# Substitutions in a nanobody against a glutaredoxin family protein

The target was a glutaredoxin family protein from Acidobacteriota.

Target sequence: MKRGTRAPGAGADNLKLTTKPHVIFYTKPGCHLCEDARREIERAGCPGQFTFEEVNILSDPELQRRYGVDIPVVLINGTHAFKHQLTSKDFRRAIRRFS

Starting nanobody (VHH): QVQLVESGGGMVQPGGSLRLSCAASGFTIRTYAMSWVRRAPGKGPEWVSVIYQYTGKTSYADSVEGRFTISRDNAKNTLYLQMNSLKPEDTALYYCARHNTGGGTDELYWGQGTQVTVSS

Predicted structure:
């Protein structure tokens, strides 16, 4: 028996967010793969098409535990989109999908 | 097991305020994007606001921005919606919703809802 109630009559895929995609970028100082990923995001040519937060995982023990071996990690609208690496092309495609 | 319980709804006059609460159990709200969603009479669900995991960045639907504030208390595992300057068009059943973080789907997990009625 589920403890929460599923949405009455509507699935999540029918619910449209009206804001720009929100990107969370998990990184840490000295992470070369993270610098490469940051560069790819900058080169994607999507300025103004998303909001962006960069988060240093050393700021929080839970983030270190969850993402420490996976960084760089990119979430879009709270959903896991990339880990380890990404290309500008794939990032641009993902932003369009979440728009 | 996951449970979301909304409360704080009621009847209020236009211009009034209400604070909704959502007690979460079975998971840690800090680790998920959490939303408020509403369903007005005769209408489909409408997203209202989101607070993102860990960072706590927030976003709002245009219709409520400037009037509503989403927040959370991670120690109490509770999500809030402060609603100010309420209008009749805010009348709806308000749901607390947890976003799926792992499946690649946008499936939401919802509570039972709390009714908000704004009328003179």
């Amino acid at each position: 028996m589920k403890r929460g109630t599923r949405a009455p009559g509507a699935g999540a895929d029918n619910l449209k967010l009206t804001t720009k995609p929100h990107v969370i970028f998990y990184t840490k100082p000295g992470c070369h793969l993270c610098e490469d990923a940051r560069r790819e995001i900058e080169r994607a040519g999507c300025p103004g098409q998303f909001t962006f937060e960069e988060v240093n995982i050393l700021s929080d023990p839970e983030l270190q535990r969850r993402y420490g071996v996976d960084i760089p990690v990119v979430l879009i609208n709270g959903t896991h989109a990339f880990k380890h690496q990404l290309t500008s092309k794939d990032f641009r495609r993902a932003i369009r999908r979440f728009s | 097991q996951v449970q979301l319980v909304e409360s704080g709804g009621g009847m209020v006059q236009p211009g009034g305020s209400l604070r909704l609460s959502c007690a979460a159990s079975g998971f840690t709200i800090r680790t998920y994007a959490m939303s408020w969603v509403r369903r007005a009479p005769g209408k489909g669900p409408e997203w209202v606001s989101v607070i993102y995991q860990y960072t706590g960045k927030t976003s709002y639907a245009d219709s409520v921005e400037g009037r509503f504030t989403i927040s959370r208390d991670n120690a109490k595992n509770t999500l809030y919606l402060q609603m100010n300057s309420l209008k009749p068009e805010d009348t709806a059943l308000y749901y607390c919703a947890r976003h799926n973080t792992g499946g690649g789907t946008d499936e939401l997990y919802w509570g039972q809802g709390t009714q908000v009625t704004v009328s003179s």

The site spanned target strands (including H22, I24, E53 and H80), helices (E62, L63, R66 and R97) and loops (L15, L17, D60, N77 and G78). All structures and binding effects described here were computed, and none was measured.

Each variant was made from the baseline, the best design up to that point, and compared with it. Numbering is sequential along each chain, and residues below belong to the binder unless marked as the target's.

## R to S at position 30, D to F at position 106

In the starting design, R30 in CDR1 formed a salt bridge with target D60, while D106 in CDR3 grazed target T79. Replacing them was predicted to destabilize the complex greatly, and the baseline stood. No reliable pose emerged. Serine cannot supply the positive charge of the bridge, a plausible cause, although the bulky phenylalanine may have contributed.

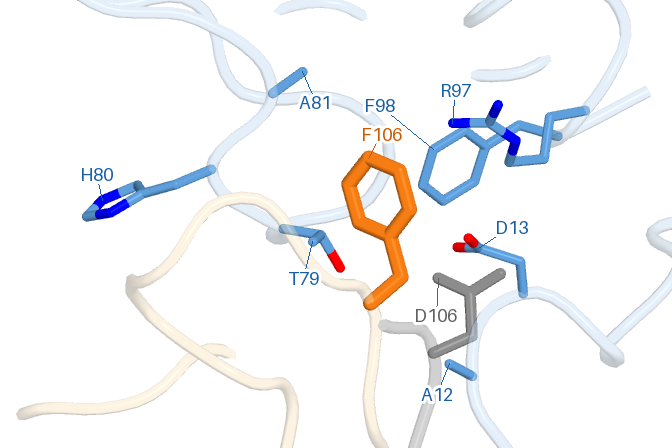
D to F at position 106, with the old side chain gray, the new one orange and target residues, including D13, T79 and F98, blue. Only one of the repeated predictions is pictured each time, with dashes for its possible hydrogen bonds; a bond that most other predictions lack is treated as absent in the text.

## I to F at position 29, D to Q at position 106

I29 in CDR1 had no lasting contact with the target, and D106 lay at the edge of target T79. Predicted binding was essentially unchanged, so neither substitution was kept. F29 and Q106 were as little engaged as their predecessors. In a shifted pose, Y54 gained contacts with target I24 and E53, perhaps offsetting packing lost at target L15, L75 and N77.

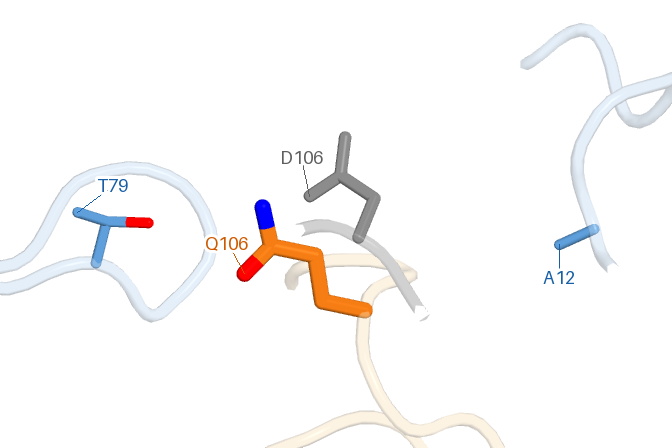
D to Q at position 106, with target A12 and T79.

## Q to P at position 53, E to Q at position 107

Q53 in CDR2 rested against target L75 and G78, hydrogen bonding to the latter's backbone; E107 in CDR3 had no regular partner. This variant was predicted to strengthen binding greatly and became the baseline.

P53 lay against target I24, and Q107 brushed target R6 and A12. Elsewhere, A33 met target G78 and H99 bonded to the backbone of target N77, although Y54 left target E62. Proline's rigid, nonpolar ring may have suited the isoleucine and steadied CDR2, while losing the charge at position 107 may have eased repulsion near target D13. The two effects could not be separated.

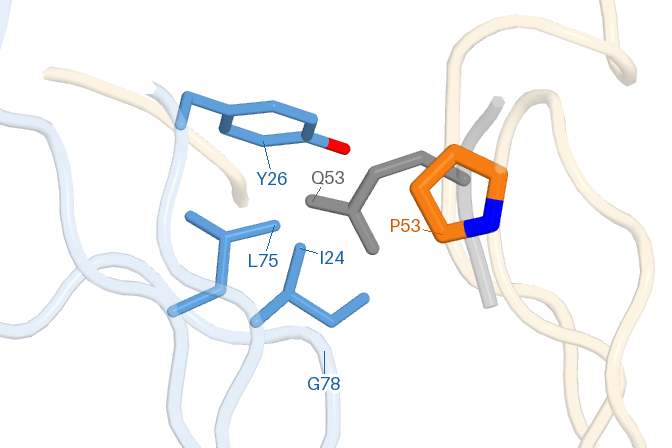
Q to P at position 53, with target I24, Y26, L75 and G78.

## Y to L at position 52, D to R at position 106

Y52 in CDR2 nestled among target H22, I24, N77 and G78, and D106 now skimmed target D13. The substitutions were predicted to weaken binding severely and were dropped. The binder could not be placed with confidence. Leucine may have failed to cover the surface spanned by the aromatic ring, though the charge reversal could also have mattered.

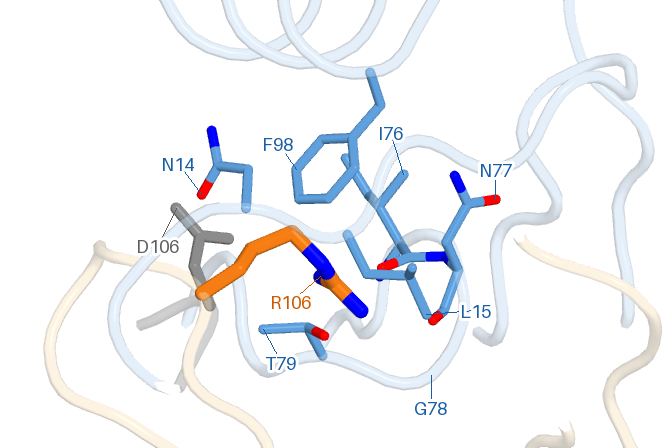
D to R at position 106, laid onto the baseline pose, with target L15, N77 and T79.

## R to K at position 30, Y to D at position 52

This variant altered both the arginine paired with target D60 and the tyrosine beside target H22 and I24. It was predicted to destabilize the complex sharply, gave no dependable pose and was set aside. Lysine kept the charge but with less reach, and aspartate probably suited the partly nonpolar patch poorly.

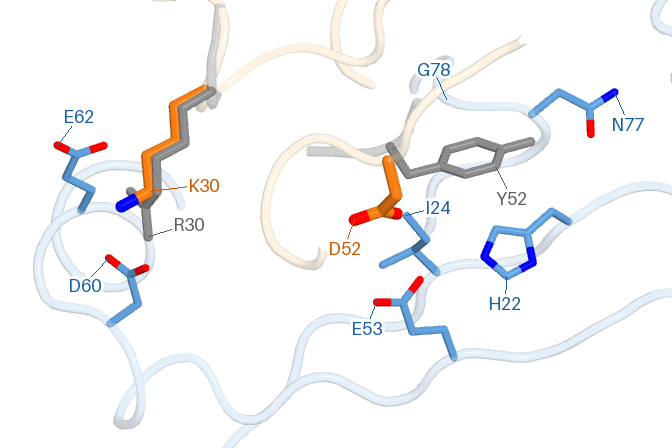
Y to D at position 52 and R to K at position 30, laid onto the baseline pose, with target H22, I24 and D60.

## R to L at position 30, Q to Y at position 107

R30 bridged to target D60, whereas Q107 only brushed target R6 and A12. A large weakening of binding was predicted, leaving the baseline in place. With the pose unresolved, leucine's inability to pair with an acid offered the simplest explanation, though not the only one.

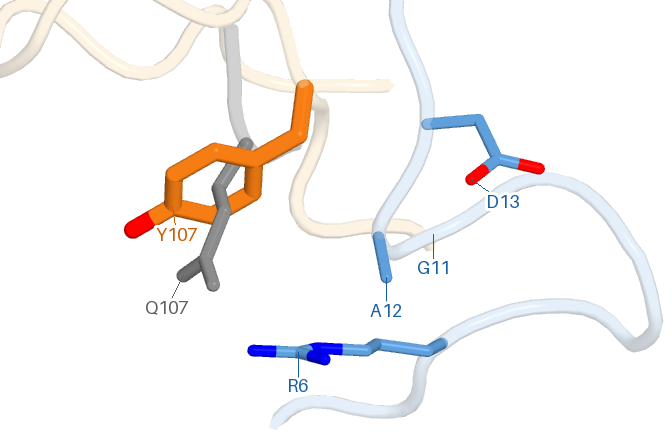
Q to Y at position 107, laid onto the baseline pose, with target R6, A12 and D13.

## H to S at position 99, N to Q at position 100

In CDR3, H99 bonded to the backbone of target N77 and leaned on target G78, while N100 shared a backbone hydrogen bond with target H80. The pair was predicted to destabilize the complex greatly and was not kept. No clear pose formed. Serine may have been too short to replace histidine, and glutamine may have changed the loop's preferred shape.

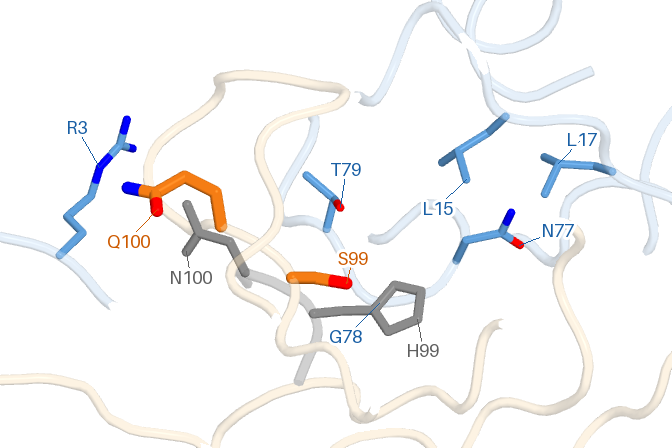
H to S at position 99 and N to Q at position 100, with target L17, N77 and G78.

## N to S at position 100, D to W at position 106

N100 held target H80 through its backbone, and D106 scarcely reached target D13. Binding was predicted to weaken greatly, so the baseline remained. The pose was again uncertain. Serine could in principle make the same backbone bond, which suggested either a change in loop shape or crowding by tryptophan.

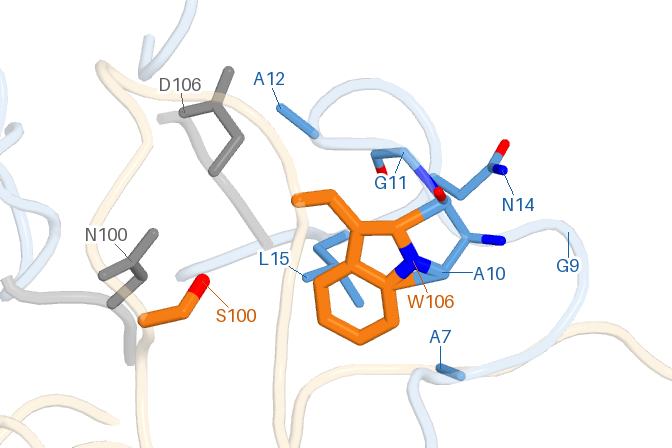
D to W at position 106 and N to S at position 100, with target A10, A12 and L15.

## R to S at position 30, L to V at position 108

R30 paired with target D60, and L108 in CDR3 pressed against target L15. Shortening both was predicted to destabilize the complex severely, and the variant, lacking a trustworthy pose, was discarded. It may have lost a salt bridge and loosened a hydrophobic contact at once.

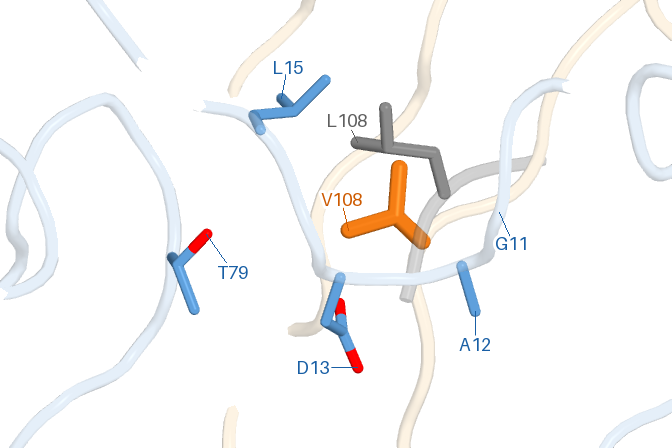
L to V at position 108, with target A12, D13 and L15.

## G to R at position 102, D to Q at position 106

Both CDR3 residues made only glancing contacts, G102 with target R66 and H80, and D106 with target D13. Together the substitutions were predicted to stabilize the complex greatly, and they joined P53 and Q107 in the baseline.

Q106 settled against target L17, while R102 merely grazed target T79. As the pose shifted, T101 gained a backbone hydrogen bond with target H80 and Y54 engaged target E62 and R66, though A33 and H99 left target G78. Neutral glutamine probably lay beside a leucine more comfortably than aspartate would, and replacing glycine may have stiffened the loop. Q106 had brought no gain alongside F29, so it could not be credited alone.

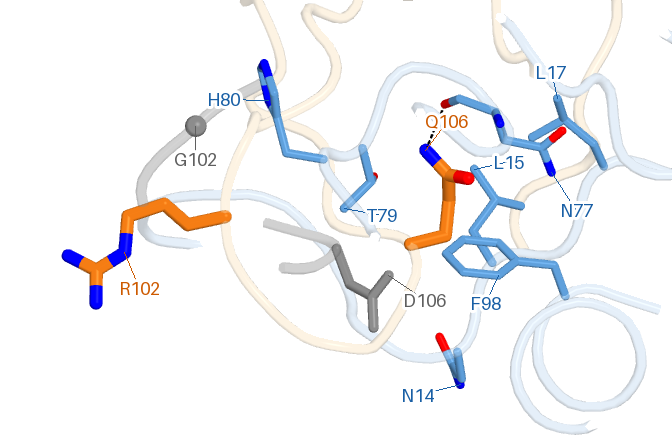
D to Q at position 106 and G to R at position 102, with target L17, T79 and H80.

## T to N at position 101, T to V at position 105

Within CDR3, T101 touched target H80 and bonded to it through its backbone; T105 skirted target T79, R97 and F98. The variant was predicted to weaken binding and was not adopted. N101 preserved its predecessor's contacts, and V105 grazed only target T79. However, G104 lost its backbone bond to target R97, V50 left target L17 and W47 left target T19, suggesting an indirect effect through loop shape.

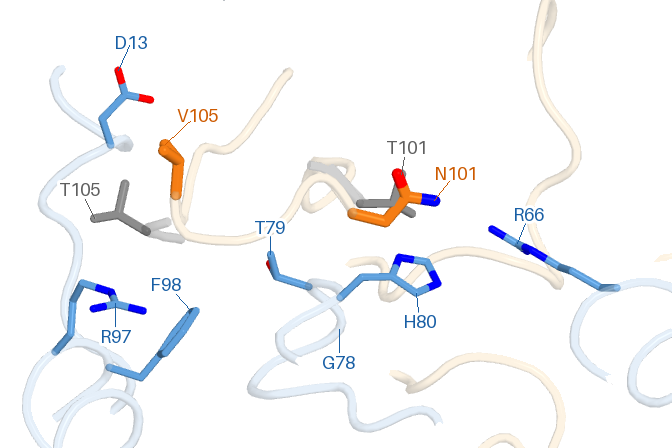
T to N at position 101 and T to V at position 105, with target T79, H80 and R97.

## G to I at position 103, T to S at position 105

G103 in CDR3 lightly touched target T79 and H80, and T105 bordered target T79, R97 and F98. A large destabilization was predicted, and the baseline held. I103 did pack against target H80, A81 and F82, with S105 near target T79, but the pose moved and the same links to target L17, T19 and R97 disappeared. Accommodating isoleucine may have cost more than its contacts returned.

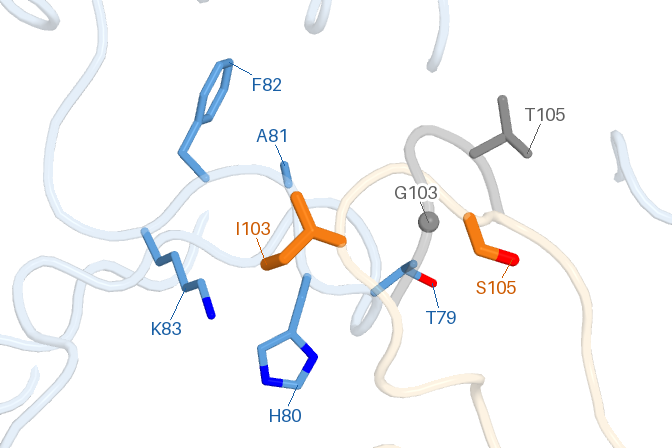
G to I at position 103 and T to S at position 105, with the baseline laid onto the new pose beside target H80, A81 and F82.

## Y to F at position 52, Y to R at position 54

In CDR2, Y52 lay on target H22 and I24 and now hydrogen bonded to target N77. Y54 covered target E62 and L63 and bonded to target R66. Their replacement was predicted to weaken binding drastically and was rejected. No pose was convincing. Phenylalanine lacks tyrosine's hydroxyl, and arginine may have been repelled by target R66.

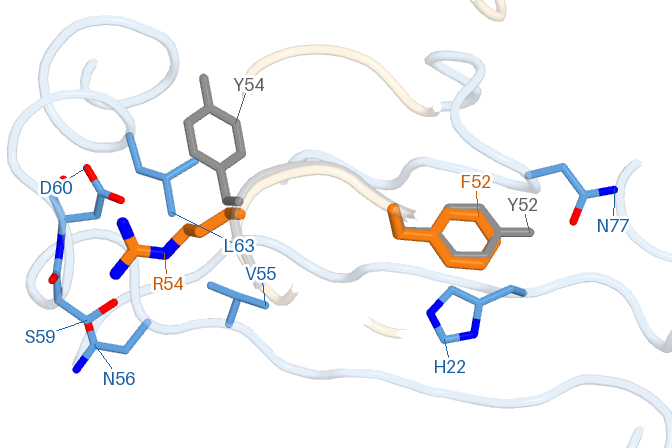
Y to F at position 52 and Y to R at position 54, laid onto the baseline pose, with target H22, L63 and N77.

## Y to I at position 54, Q to N at position 106

Y54 engaged target E62, L63 and R66, and Q106 rested on target L17. These substitutions were predicted to destabilize the complex and were not retained. I54 kept only target L63, and N106, perhaps too short, had no persistent contact. The pose shifted so that T31 took up the tyrosine's partners, possibly cushioning the loss, but CDR3 backbone bonds to target H80 and R97 broke.

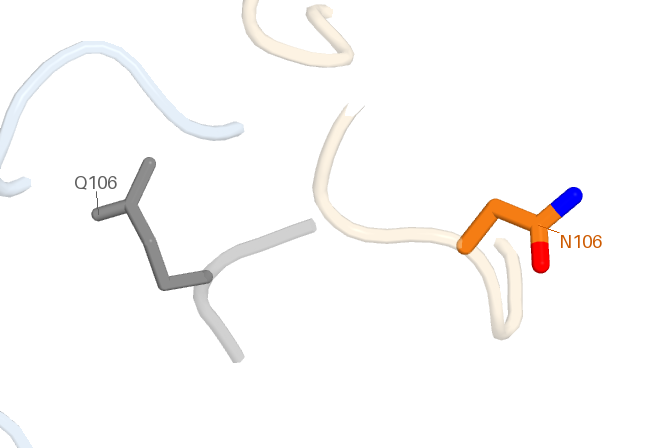
Q to N at position 106, with the baseline laid onto the new pose and no target residue near enough to draw.

## A to T at position 33, S to T at position 59

A33 in CDR1 just reached target N77 and G78, as S59 in CDR2 did target T19. Enlarging both was predicted to weaken binding greatly, so neither change was kept. T33 bonded to the backbone of target G78, and T59 brushed target L17 and T18. The added bulk may have displaced the binder, since framework V37 lost target L15 and W47 lost target T18 and T19.

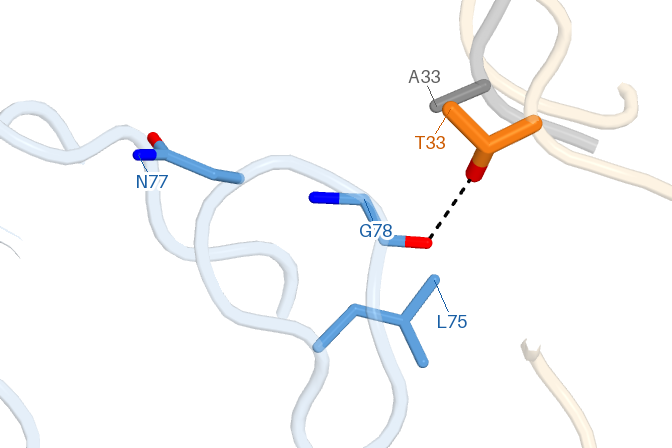
A to T at position 33, with target L75, N77 and G78.

## S to E at position 59, T to W at position 105

S59 had marginal contact with target T19, and T105 with target T79, R97 and F98. The variant was predicted to destabilize the complex strongly and was dropped. E59 hydrogen bonded to target T51, while W105 found no stable partner. The altered pose lost contacts with target G11, L17 and R97. The latter two losses accompanied every replacement of T105, hinting that threonine supported the loop.

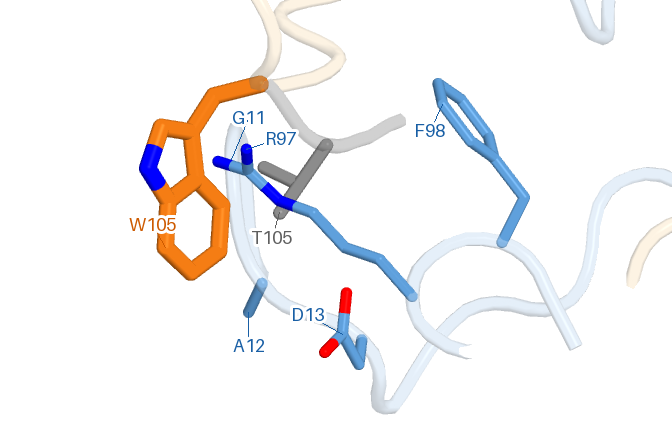
T to W at position 105, with target D13, R97 and F98.

## R to H at position 30, L to A at position 108

R30 now bridged both target D60 and E62, and L108 lay against target L15. Binding was predicted to weaken severely, and the baseline stayed. No reliable pose was found. Mostly neutral histidine was probably a poor partner for two acids, and alanine may have left the target leucine uncovered.

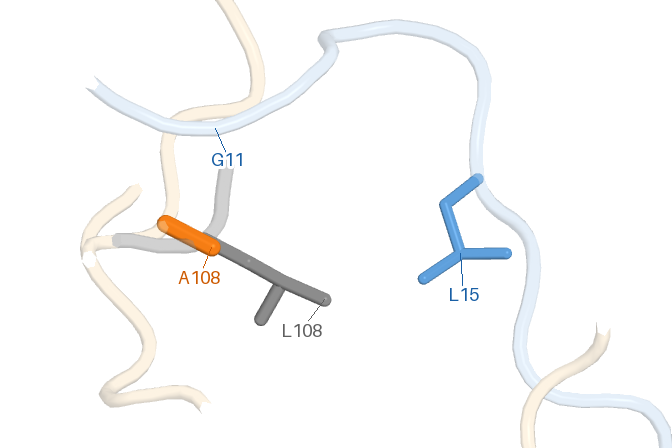
L to A at position 108, laid onto the baseline pose, with target G11 and L15.

## What the predictions favor

The best design combined Q to P at position 53, G to R at position 102, D to Q at position 106 and E to Q at position 107. Together they were predicted to strengthen binding greatly over the start, with a confidently modelled interface.

Final sequence: QVQLVESGGGMVQPGGSLRLSCAASGFTIRTYAMSWVRRAPGKGPEWVSVIYPYTGKTSYADSVEGRFTISRDNAKNTLYLQMNSLKPEDTALYYCARHNTRGGTQQLYWGQGTQVTVSS

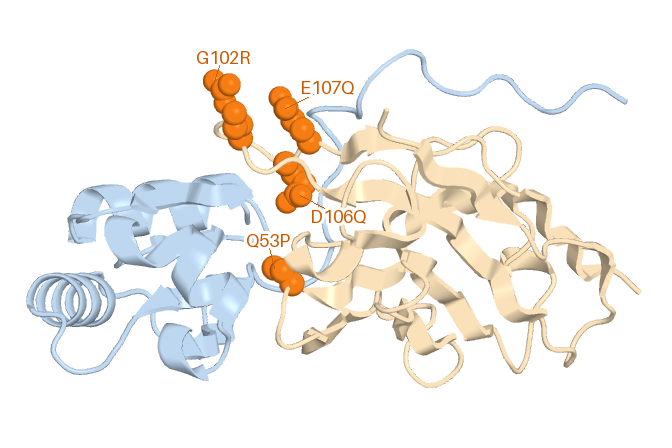
The final complex, with the target pale blue, the binder pale orange and side chains that differ from the start as orange spheres.

Because substitutions came in pairs, preferences at single positions remain inferences. The predictions favor arginine at position 30 facing target D60 and E62, and a CDR2 with tyrosine at 52, proline at 53 and tyrosine at 54. These rings covered target H22, I24 and L63, while the tyrosines bonded to target N77 and R66. Nonpolar V37, W47, V50 and L108 suited the target's L15 and L17 loop.

In CDR3, the predictions favor histidine at 99, threonine at 105, neutral glutamines at 106 and 107 alongside R102, and a backbone able to reach target H80 and R97. They argue against replacing R30 or either tyrosine, shortening L108, or adding bulk at positions 33, 59, 103 and 105, where new local contacts tended to come at the expense of established ones.